The binder covers a mostly helical surface of an Alba-like DNA/RNA-binding protein from TACK-group archaea, where hydrophobic side chains lie among polar and charged ones.

Target: MVLIMKSVPIVYVGKKGMSFYLNVCLKLLEKGSHEIILEALGSNICKAVDVYNYLKYLFGHDTLDIEKVEIDMVEGETVRGLPKKVSRLRIHIIDRAKQAI

Starting nanobody: DVQLVESGGGSVQAGGSLRLSCAASGKTSDIFLMGWFRQAPGKEREGVAAGFVDTGYTYYADSVKGRFTVSLDNAENTVYLQMNSLKPEDTALYYCAAVKDDEDDPDGSSLIIYWGQGTQVTVSS

Predicted complex (target, then binder):
């Protein structure tokens, strides 16, 4: 088994509106992705949780579930280039209807 | 604000067809998704089918794939749901929805969802 995360799409949740991230995720799911990783830093973490919730509860993907959540801290910079520590969230979303095994 | 006008609901026998339509009016220029949701008695509202305005990408719940077709007329801000091979399990109140980003949310994480009044679809065996 090859542990390559490049075959699992990662959606980096940032400053764009919800419509952008929902569109990306919905396209991935319709094309047959059975797993999507939502990754967000700092203040975008709430938006990443909202992306999952809208997909599951608003758009009727009842077979979506969270496989795992990863929480850590990474180094970033302020707008003036000073180092800072930033919280990171990764949500591993799976679609049990499209599970490969 | 957005106003949604639905039509096309009714009663049919199993195996029959219905076509729902929903026209949006008002501040429609930033709607990014239009679609259909349904709620049967004692169940939660679920998504049925939706279309993305910019890309034309469509989404279907697994229970309706191959039987239902959603289509959008962007010039008329109208979404349609063609329902074929209807089953008693499709009996529900069907809602049109239009979705846009909440431009007033400083975090950019909220949606505004406009709902129609709902139209009843009843499928008898």
């Amino acid at each position: 088994m090859v542990l390559i995360m490049k075959s699992v799409p990662i959606v980096y949740v940032g400053k764009k509106g919800m419509s952008f991230y929902l569109n990306v995720c919905l396209k991935l799911l319709e094309k047959g992705s059975h797993e999507i990783i939502l990754e967000a830093l700092g203040s975008n973490i709430c938006k990443a949780v909202d992306v999952y919730n809208y997909l599951k509860y608003l758009f009727g993907h009842d077979t979506l579930d969270i496989e795992k959540v990863e929480i850590d801290m990474v180094e970033g910079e302020t707008v003036r280039g000073l180092p800072k520590k930033v919280s990171r969230l990764r949500i591993h979303i799976i679609d049990r209807a499209k599970q490969a095994i | 604000d957005v106003q949604l006008v639905e039509s096309g609901g009714g009663s049919v026998q199993a195996g029959g067809s219905l076509r729902l339509s929903c026209a949006a009016s008002g501040k429609t220029s930033d709607i990014f998704l239009m679609g259909w949701f349904r709620q049967a008695p004692g169940k939660e509202r679920e998504g049925v089918a939706a279309g993305f305005v910019d890309t034309g990408y469509t989404y279907y719940a697994d229970s309706v794939k191959g039987r239902f077709t959603v289509s959008l007329d962007n010039a008329e801000n109208t979404v349609y749901l063609q329902m074929n091979s209807l089953k008693p399990e499709d009996t529900a109140l069907y809602y049109c929805a239009a979705v846009k980003d909440d431009e007033d949310d400083p975090d950019g994480s909220s949606l505004i969802i406009y709902w129609g009044q709902g139209t009843q679809v009843t499928v008898s065996s």

Every structure and outcome here is computed by a model, not measured. Residues are numbered sequentially, without an antibody scheme. Mutations are always in the binder, and each trial is compared with the parent sequence, the best design so far.

## Trial 1: CDR2

Do Y57F and Y59D help, hurt or change little?

Prediction: They change little, so the parent sequence stays. One removes a hydroxyl and the other trades a ring for an acid, but the model cannot place either design reliably on the target.

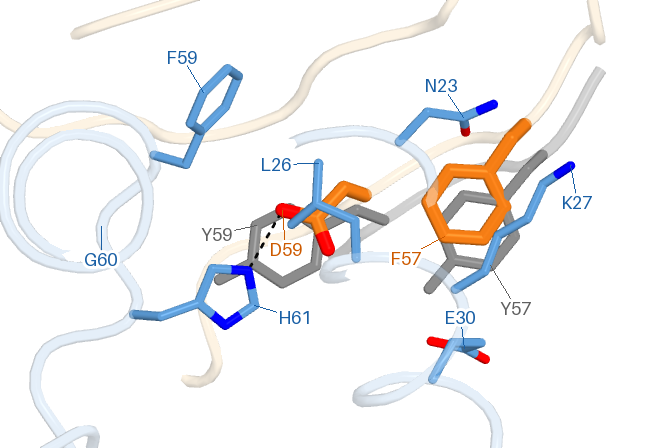
Y57F and Y59D near target Asn23, Leu26 and Phe59, with old side chains gray, new ones orange and target residues blue. These views use one predicted model apiece and draw its polar contacts as dashes; some don't hold up in repeat predictions, and the text doesn't count them.

## Trial 2: CDR2 and CDR3

What verdict would you give F52L with L111F?

Prediction: Unfavourable; binding goes down. One loop loses an aromatic ring and the other gains one, with no dependable pose to explain the decline.

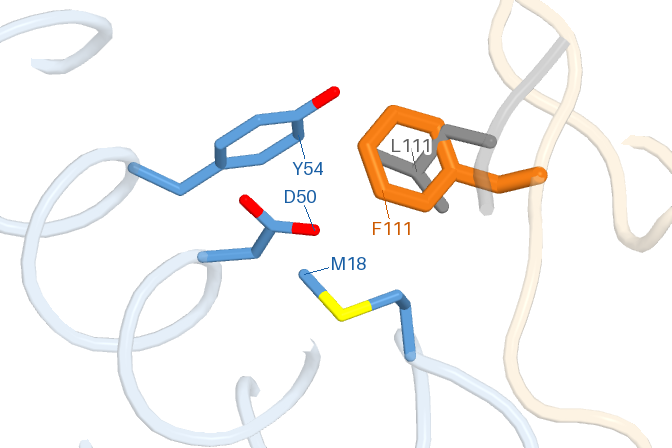
L111F with target Met18, Asp50 and Tyr54, the old binder overlaid on the new pose.

## Trial 3: CDR1 and CDR2

How would you characterise F32H, F52H and Y57R?

Prediction: Binding suffers. Three aromatic residues become more polar, which may cost hydrophobic packing, though the placement remains uncertain.

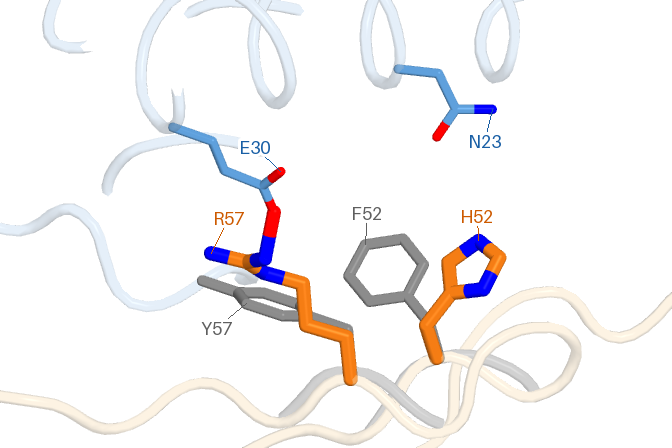
Y57R and F52H with target Asn23 and Glu30, the old binder overlaid.

## Trial 4: All three loops

Do F32M, Y59V, D107E and S110E make the binder stick better?

Prediction: No, binding worsens. Two rings go and CDR3 gains negative charge, but no trustworthy contacts show which matters.

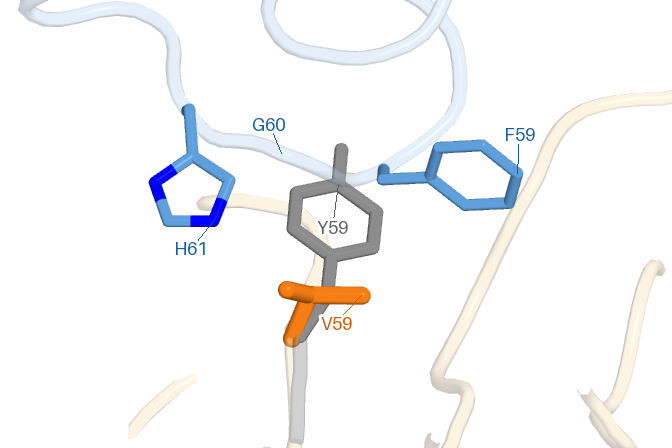
Y59V with target Phe59, Gly60 and His61, the old binder overlaid.

## Trial 5: CDR3

Do D107S and L111W help or hurt?

Prediction: They hurt. An acid is removed and a leucine becomes much bulkier; without a settled pose, neither can be singled out.

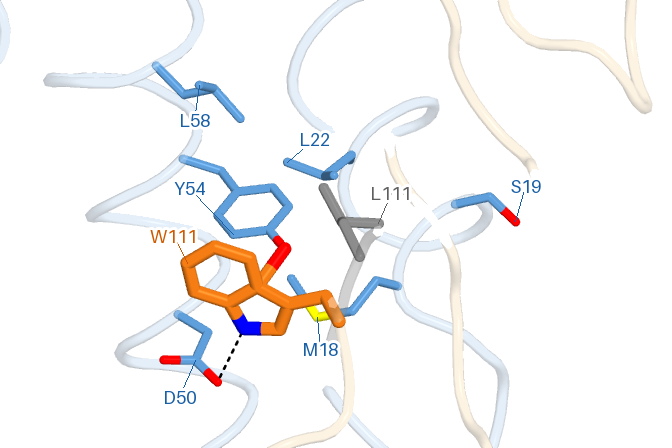
L111W with target Met18, Leu22 and Tyr54.

## Trial 6: CDR2 and CDR3

What is your verdict on Y57I, D101L and G108E?

Prediction: Unfavourable; binding falls. Two aliphatic side chains arrive and a flexible glycine becomes an acid, but the docking is too uncertain to interpret.

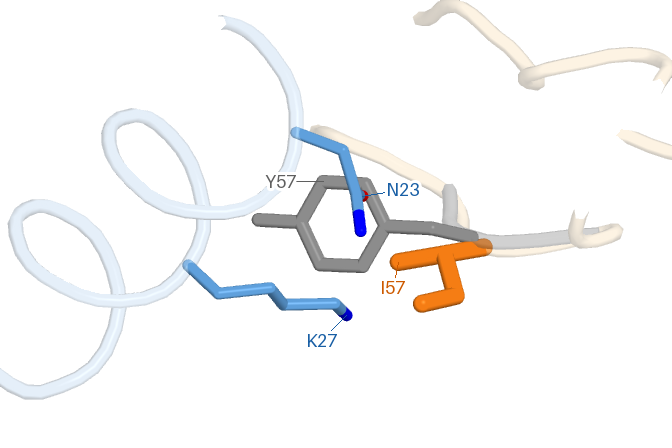
Y57I with target Asn23 and Lys27, the old binder overlaid.

## Trial 7: CDR1 and CDR2

What effect do F32L and T58K have?

Prediction: Binding suffers. A smaller hydrophobic residue and an added positive charge leave the binder's position unresolved.

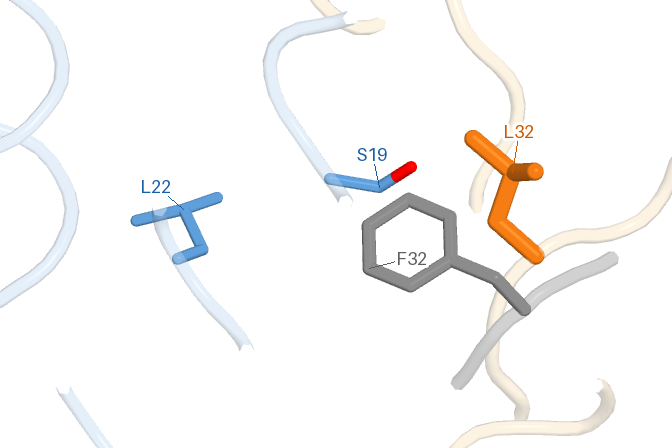
F32L with target Ser19 and Leu22.

## Trial 8: All three loops

Would F32W, L33E, F52Y and S110D give a better grip?

Prediction: No, a worse one. Two rings are enlarged and two acids added, again without reliable contacts to supply a reason.

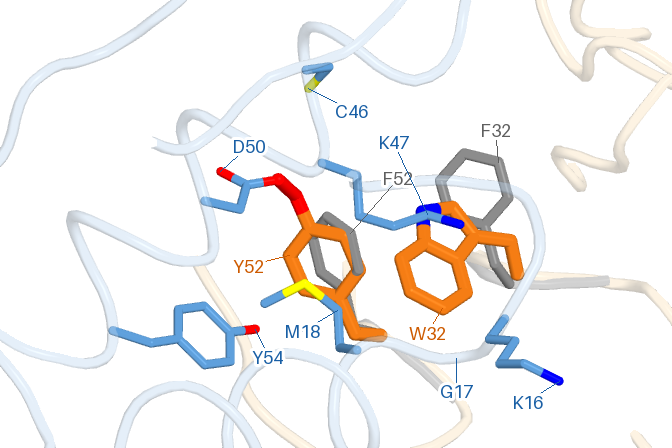
F52Y and F32W with target Met18, Lys47 and Tyr54, the old binder overlaid.

## Trial 9: CDR1 and CDR3

How would you rate L33K with D107Q?

Prediction: They hurt. Both shift the net charge in the positive direction, and no convincing pose emerges. The starting sequence remains the parent.

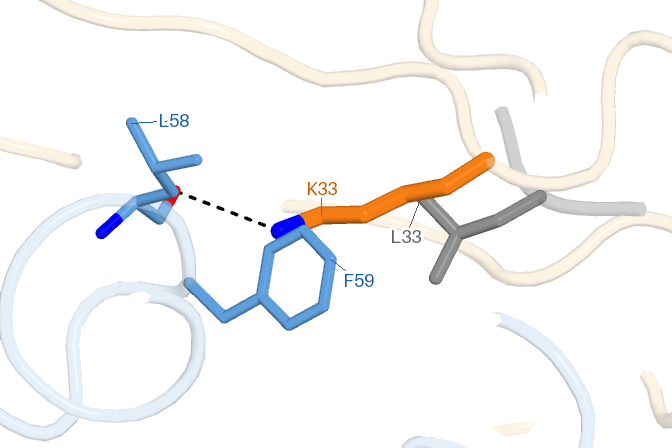
L33K with target Leu58 and Phe59.

## Trial 10: CDR2 and CDR3

What verdict do D54K, Y57L, D101E and S110T deserve?

Prediction: Favourable; binding goes up, and this becomes the parent sequence.

A credible pose now appears. Binder Leu57 rests against target Asn23 and Lys27. Binder Glu101 lies against target Gly17 and hydrogen-bonds to Ser19 and to the backbone of Met18 and Ser19. These residues begin a helix, where exposed backbone NH groups suit a carboxylate. Binder Thr110 only grazes target Tyr54, and binder Lys54 makes no lasting contact. Leu57 and Glu101 are plausible contributors, but neither is tested alone.

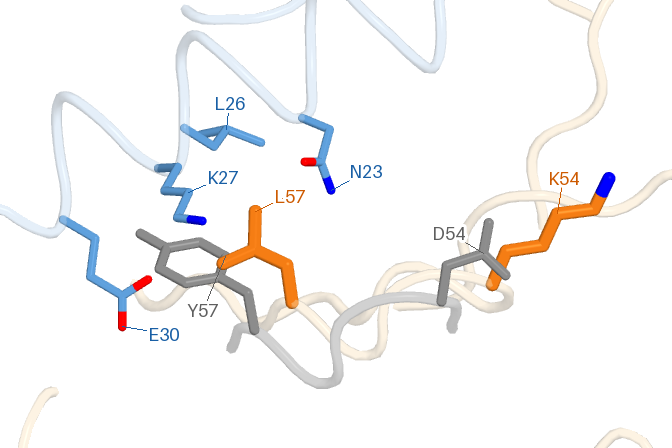
Y57L and D54K with target Asn23, Leu26, Lys27 and Glu30.

## Trial 11: CDR1 and CDR3

How would you characterise F32A, S109N and L111V?

Prediction: Binding suffers greatly, and the parent sequence stays.

In the parent, binder Phe32 touches target Ser19, and binder Ser109 touches target Lys47. Binder Leu111 sits against target Met18 and Tyr54, with a hydrogen bond from its backbone to that tyrosine. The variant has no reliable pose. Shortening two hydrophobic side chains may remove needed packing, although the larger Asn109 could also interfere.

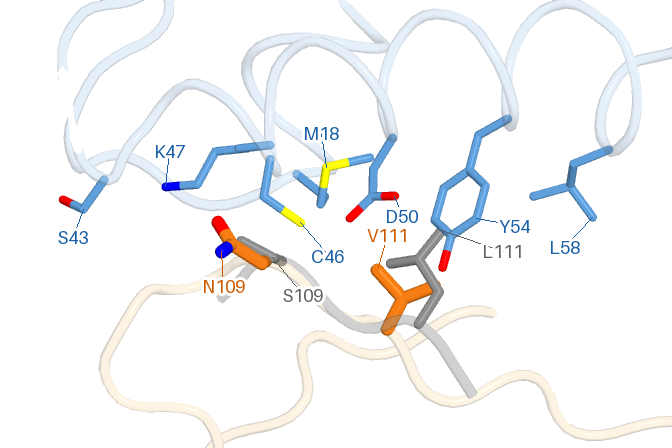
S109N and L111V with target Met18, Lys47, Asp50 and Tyr54.

## Trial 12: CDR2 and CDR3

Do V53I, T58L and E103P make the binder stick better?

Prediction: Yes, much better, and all three are carried forward.

The contacts do little to explain it. Binder positions 53 and 103 have no persistent target contact before or after, and position 58 only brushes target Glu30 in both. Nearby, binder Thr55 gains packing against target Asn23. The benefit may be indirect, with proline stiffening CDR3 or the larger hydrophobic residues settling CDR2.

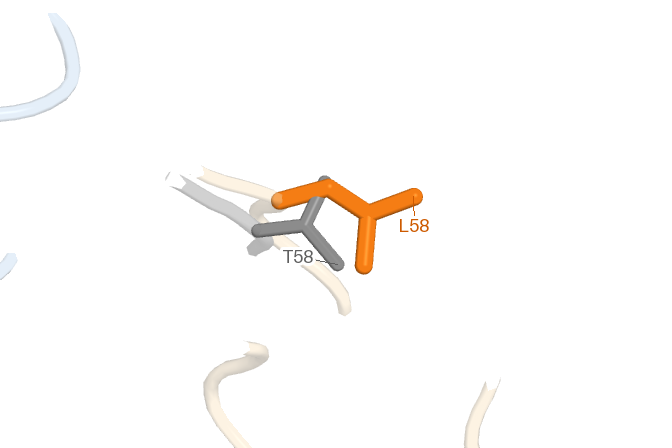
T58L, with no target residue near enough to draw.

## Trial 13: CDR3

Do D107S and I112N help or hurt?

Prediction: They help, and both join the parent sequence.

Binder position 107 loses its backbone hydrogen bond to target Lys47 and now hardly touches it, while position 112 has no stable contact either way. However, binder Ser109 gains packing with target Met18 and Asp50, plus a hydrogen bond to Asp50. Removing a nearby acid might ease the loop's approach to that aspartate. D107S also appeared in unfavourable trial 5, so context or the accompanying mutation seems to matter.

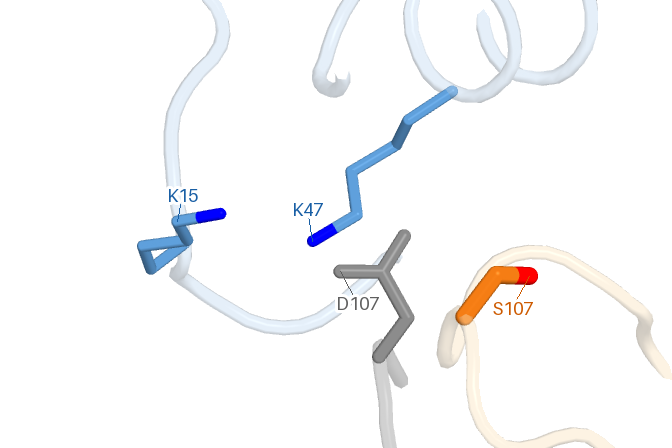
D107S with target Lys15 and Lys47.

## Trial 14: CDR2

What is your verdict on A50M with F52A?

Prediction: Unfavourable; binding drops, and neither is kept.

Binder Met50 leans on target Phe59, which the alanine scarcely reached, and binder Glu101 gains packing with target Ser19. But binder Phe52 spanned target Leu22, Asn23, Leu26 and Phe59, whereas Ala52 just skims Asn23. Binder Thr55 and Leu57 also lose their hold on Asn23. Methionine apparently cannot make up for a broad ring on this largely hydrophobic patch.

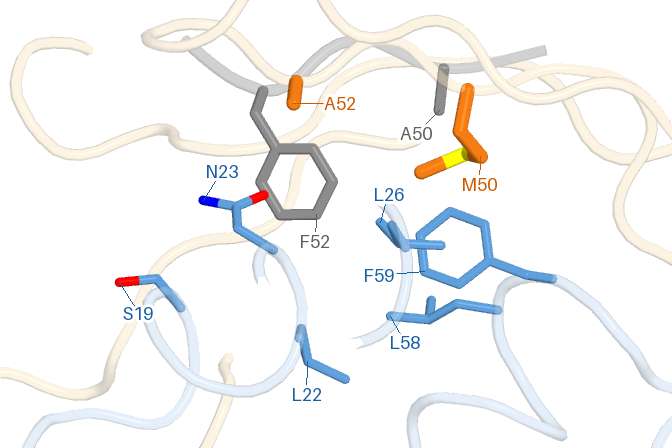
F52A and A50M with target Leu22, Asn23, Leu26 and Phe59.

## Trial 15: CDR3

What effect do K100Q and E101D have?

Prediction: Binding suffers, so the parent sequence stands.

Binder position 100 has no steady contact in either form. Asp101 keeps the charge of Glu101 but is one carbon shorter, and it only grazes target Met18, losing the Gly17 packing and the hydrogen bonds to the Met18 and Ser19 backbone. Reach probably matters here. Gains elsewhere, including a salt bridge from binder Asp62 to target Lys98, do not compensate.

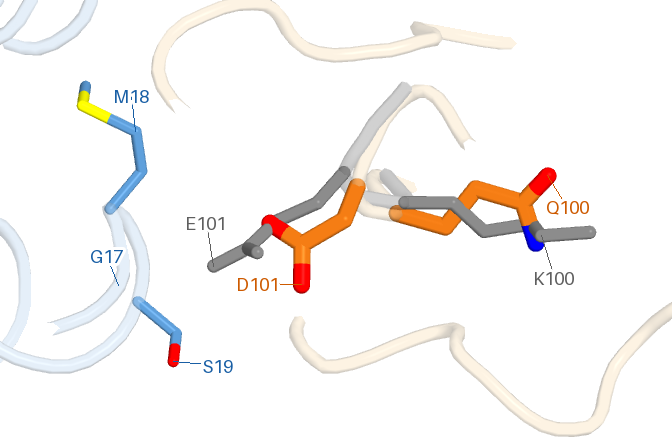
E101D and K100Q with target Gly17, Met18 and Ser19.

## Trial 16: CDR2

Would L57K and Y59D tighten binding?

Prediction: No, binding is far worse, and both are discarded.

Binder Lys57 still touches target Leu26 and Lys27 and forms a salt bridge with Glu30, but loses Asn23. Meanwhile, binder Lys65 loses its own bridge to Glu30, and binder Thr55 its packing on Asn23. Binder Asp59 still touches target Leu26 and Phe59, but trades the tyrosine's hydrogen bond with the Phe59 backbone for one with His61. Placing charges against hydrophobic surface may cost more than the new bonds repay. Y59D was part of neutral trial 1, but that parent had no secure pose to disrupt.

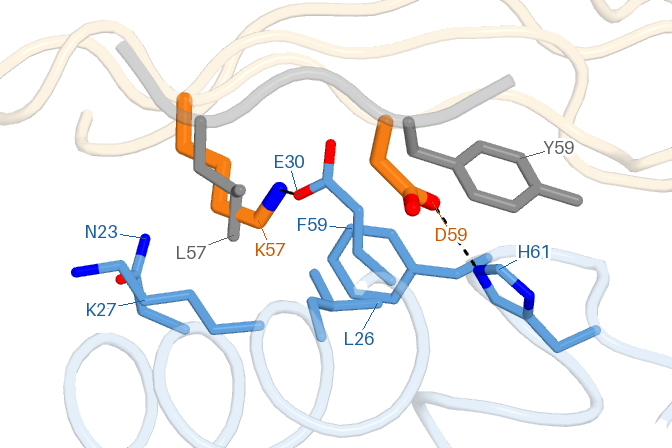
L57K and Y59D with target Leu26, Glu30, Phe59 and His61.

## What the target wants

The best design comes from trial 13 and carries V53I, D54K, Y57L, T58L, D101E, E103P, D107S, S110T and I112N. Its predicted binding is far better than the start's, with moderate confidence in the interface.

Final sequence: DVQLVESGGGSVQAGGSLRLSCAASGKTSDIFLMGWFRQAPGKEREGVAAGFIKTGLLYYADSVKGRFTVSLDNAENTVYLQMNSLKPEDTALYYCAAVKEDPDDPSGSTLNIYWGQGTQVTVSS

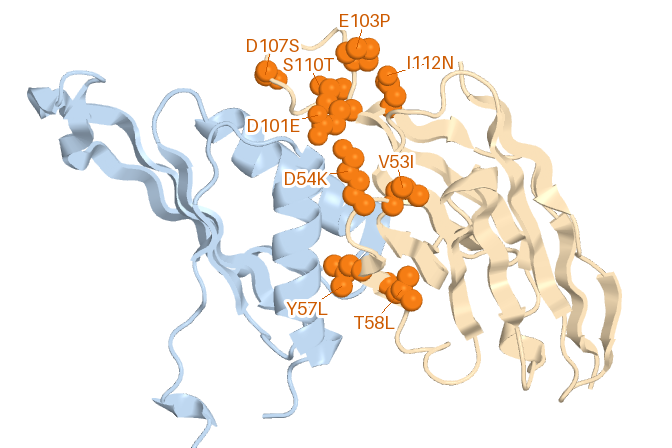
The final complex, with the target pale blue, the binder pale orange and mutated side chains as orange spheres.

The predictions favor hydrophobic cover for target Leu22, Leu26 and Phe59, supplied by binder Phe32, Leu33, Phe52, Leu57 and Tyr59. Binder Leu111 covers target Met18 and Tyr54, binder Phe37 meets target Leu58, and binder Ile113 and Trp115 meet target Tyr57.

Around this core, they favor polar groups with suitable reach: binder Glu101 at the helix start formed by target Met18 and Ser19, binder Thr55 at target Asn23, and a small binder Ser109 at target Asp50. In the framework, binder Glu44 and Lys65 pair with target His61 and Glu30.

Although no mutation is tested alone, the predictions argue against shrinking binder positions 32, 52, 101 or 111, enlarging 111 to an aromatic, or charging 57 and 59 together. A new salt bridge appears a poor trade for established packing, while loop residues with little target contact remain worth varying.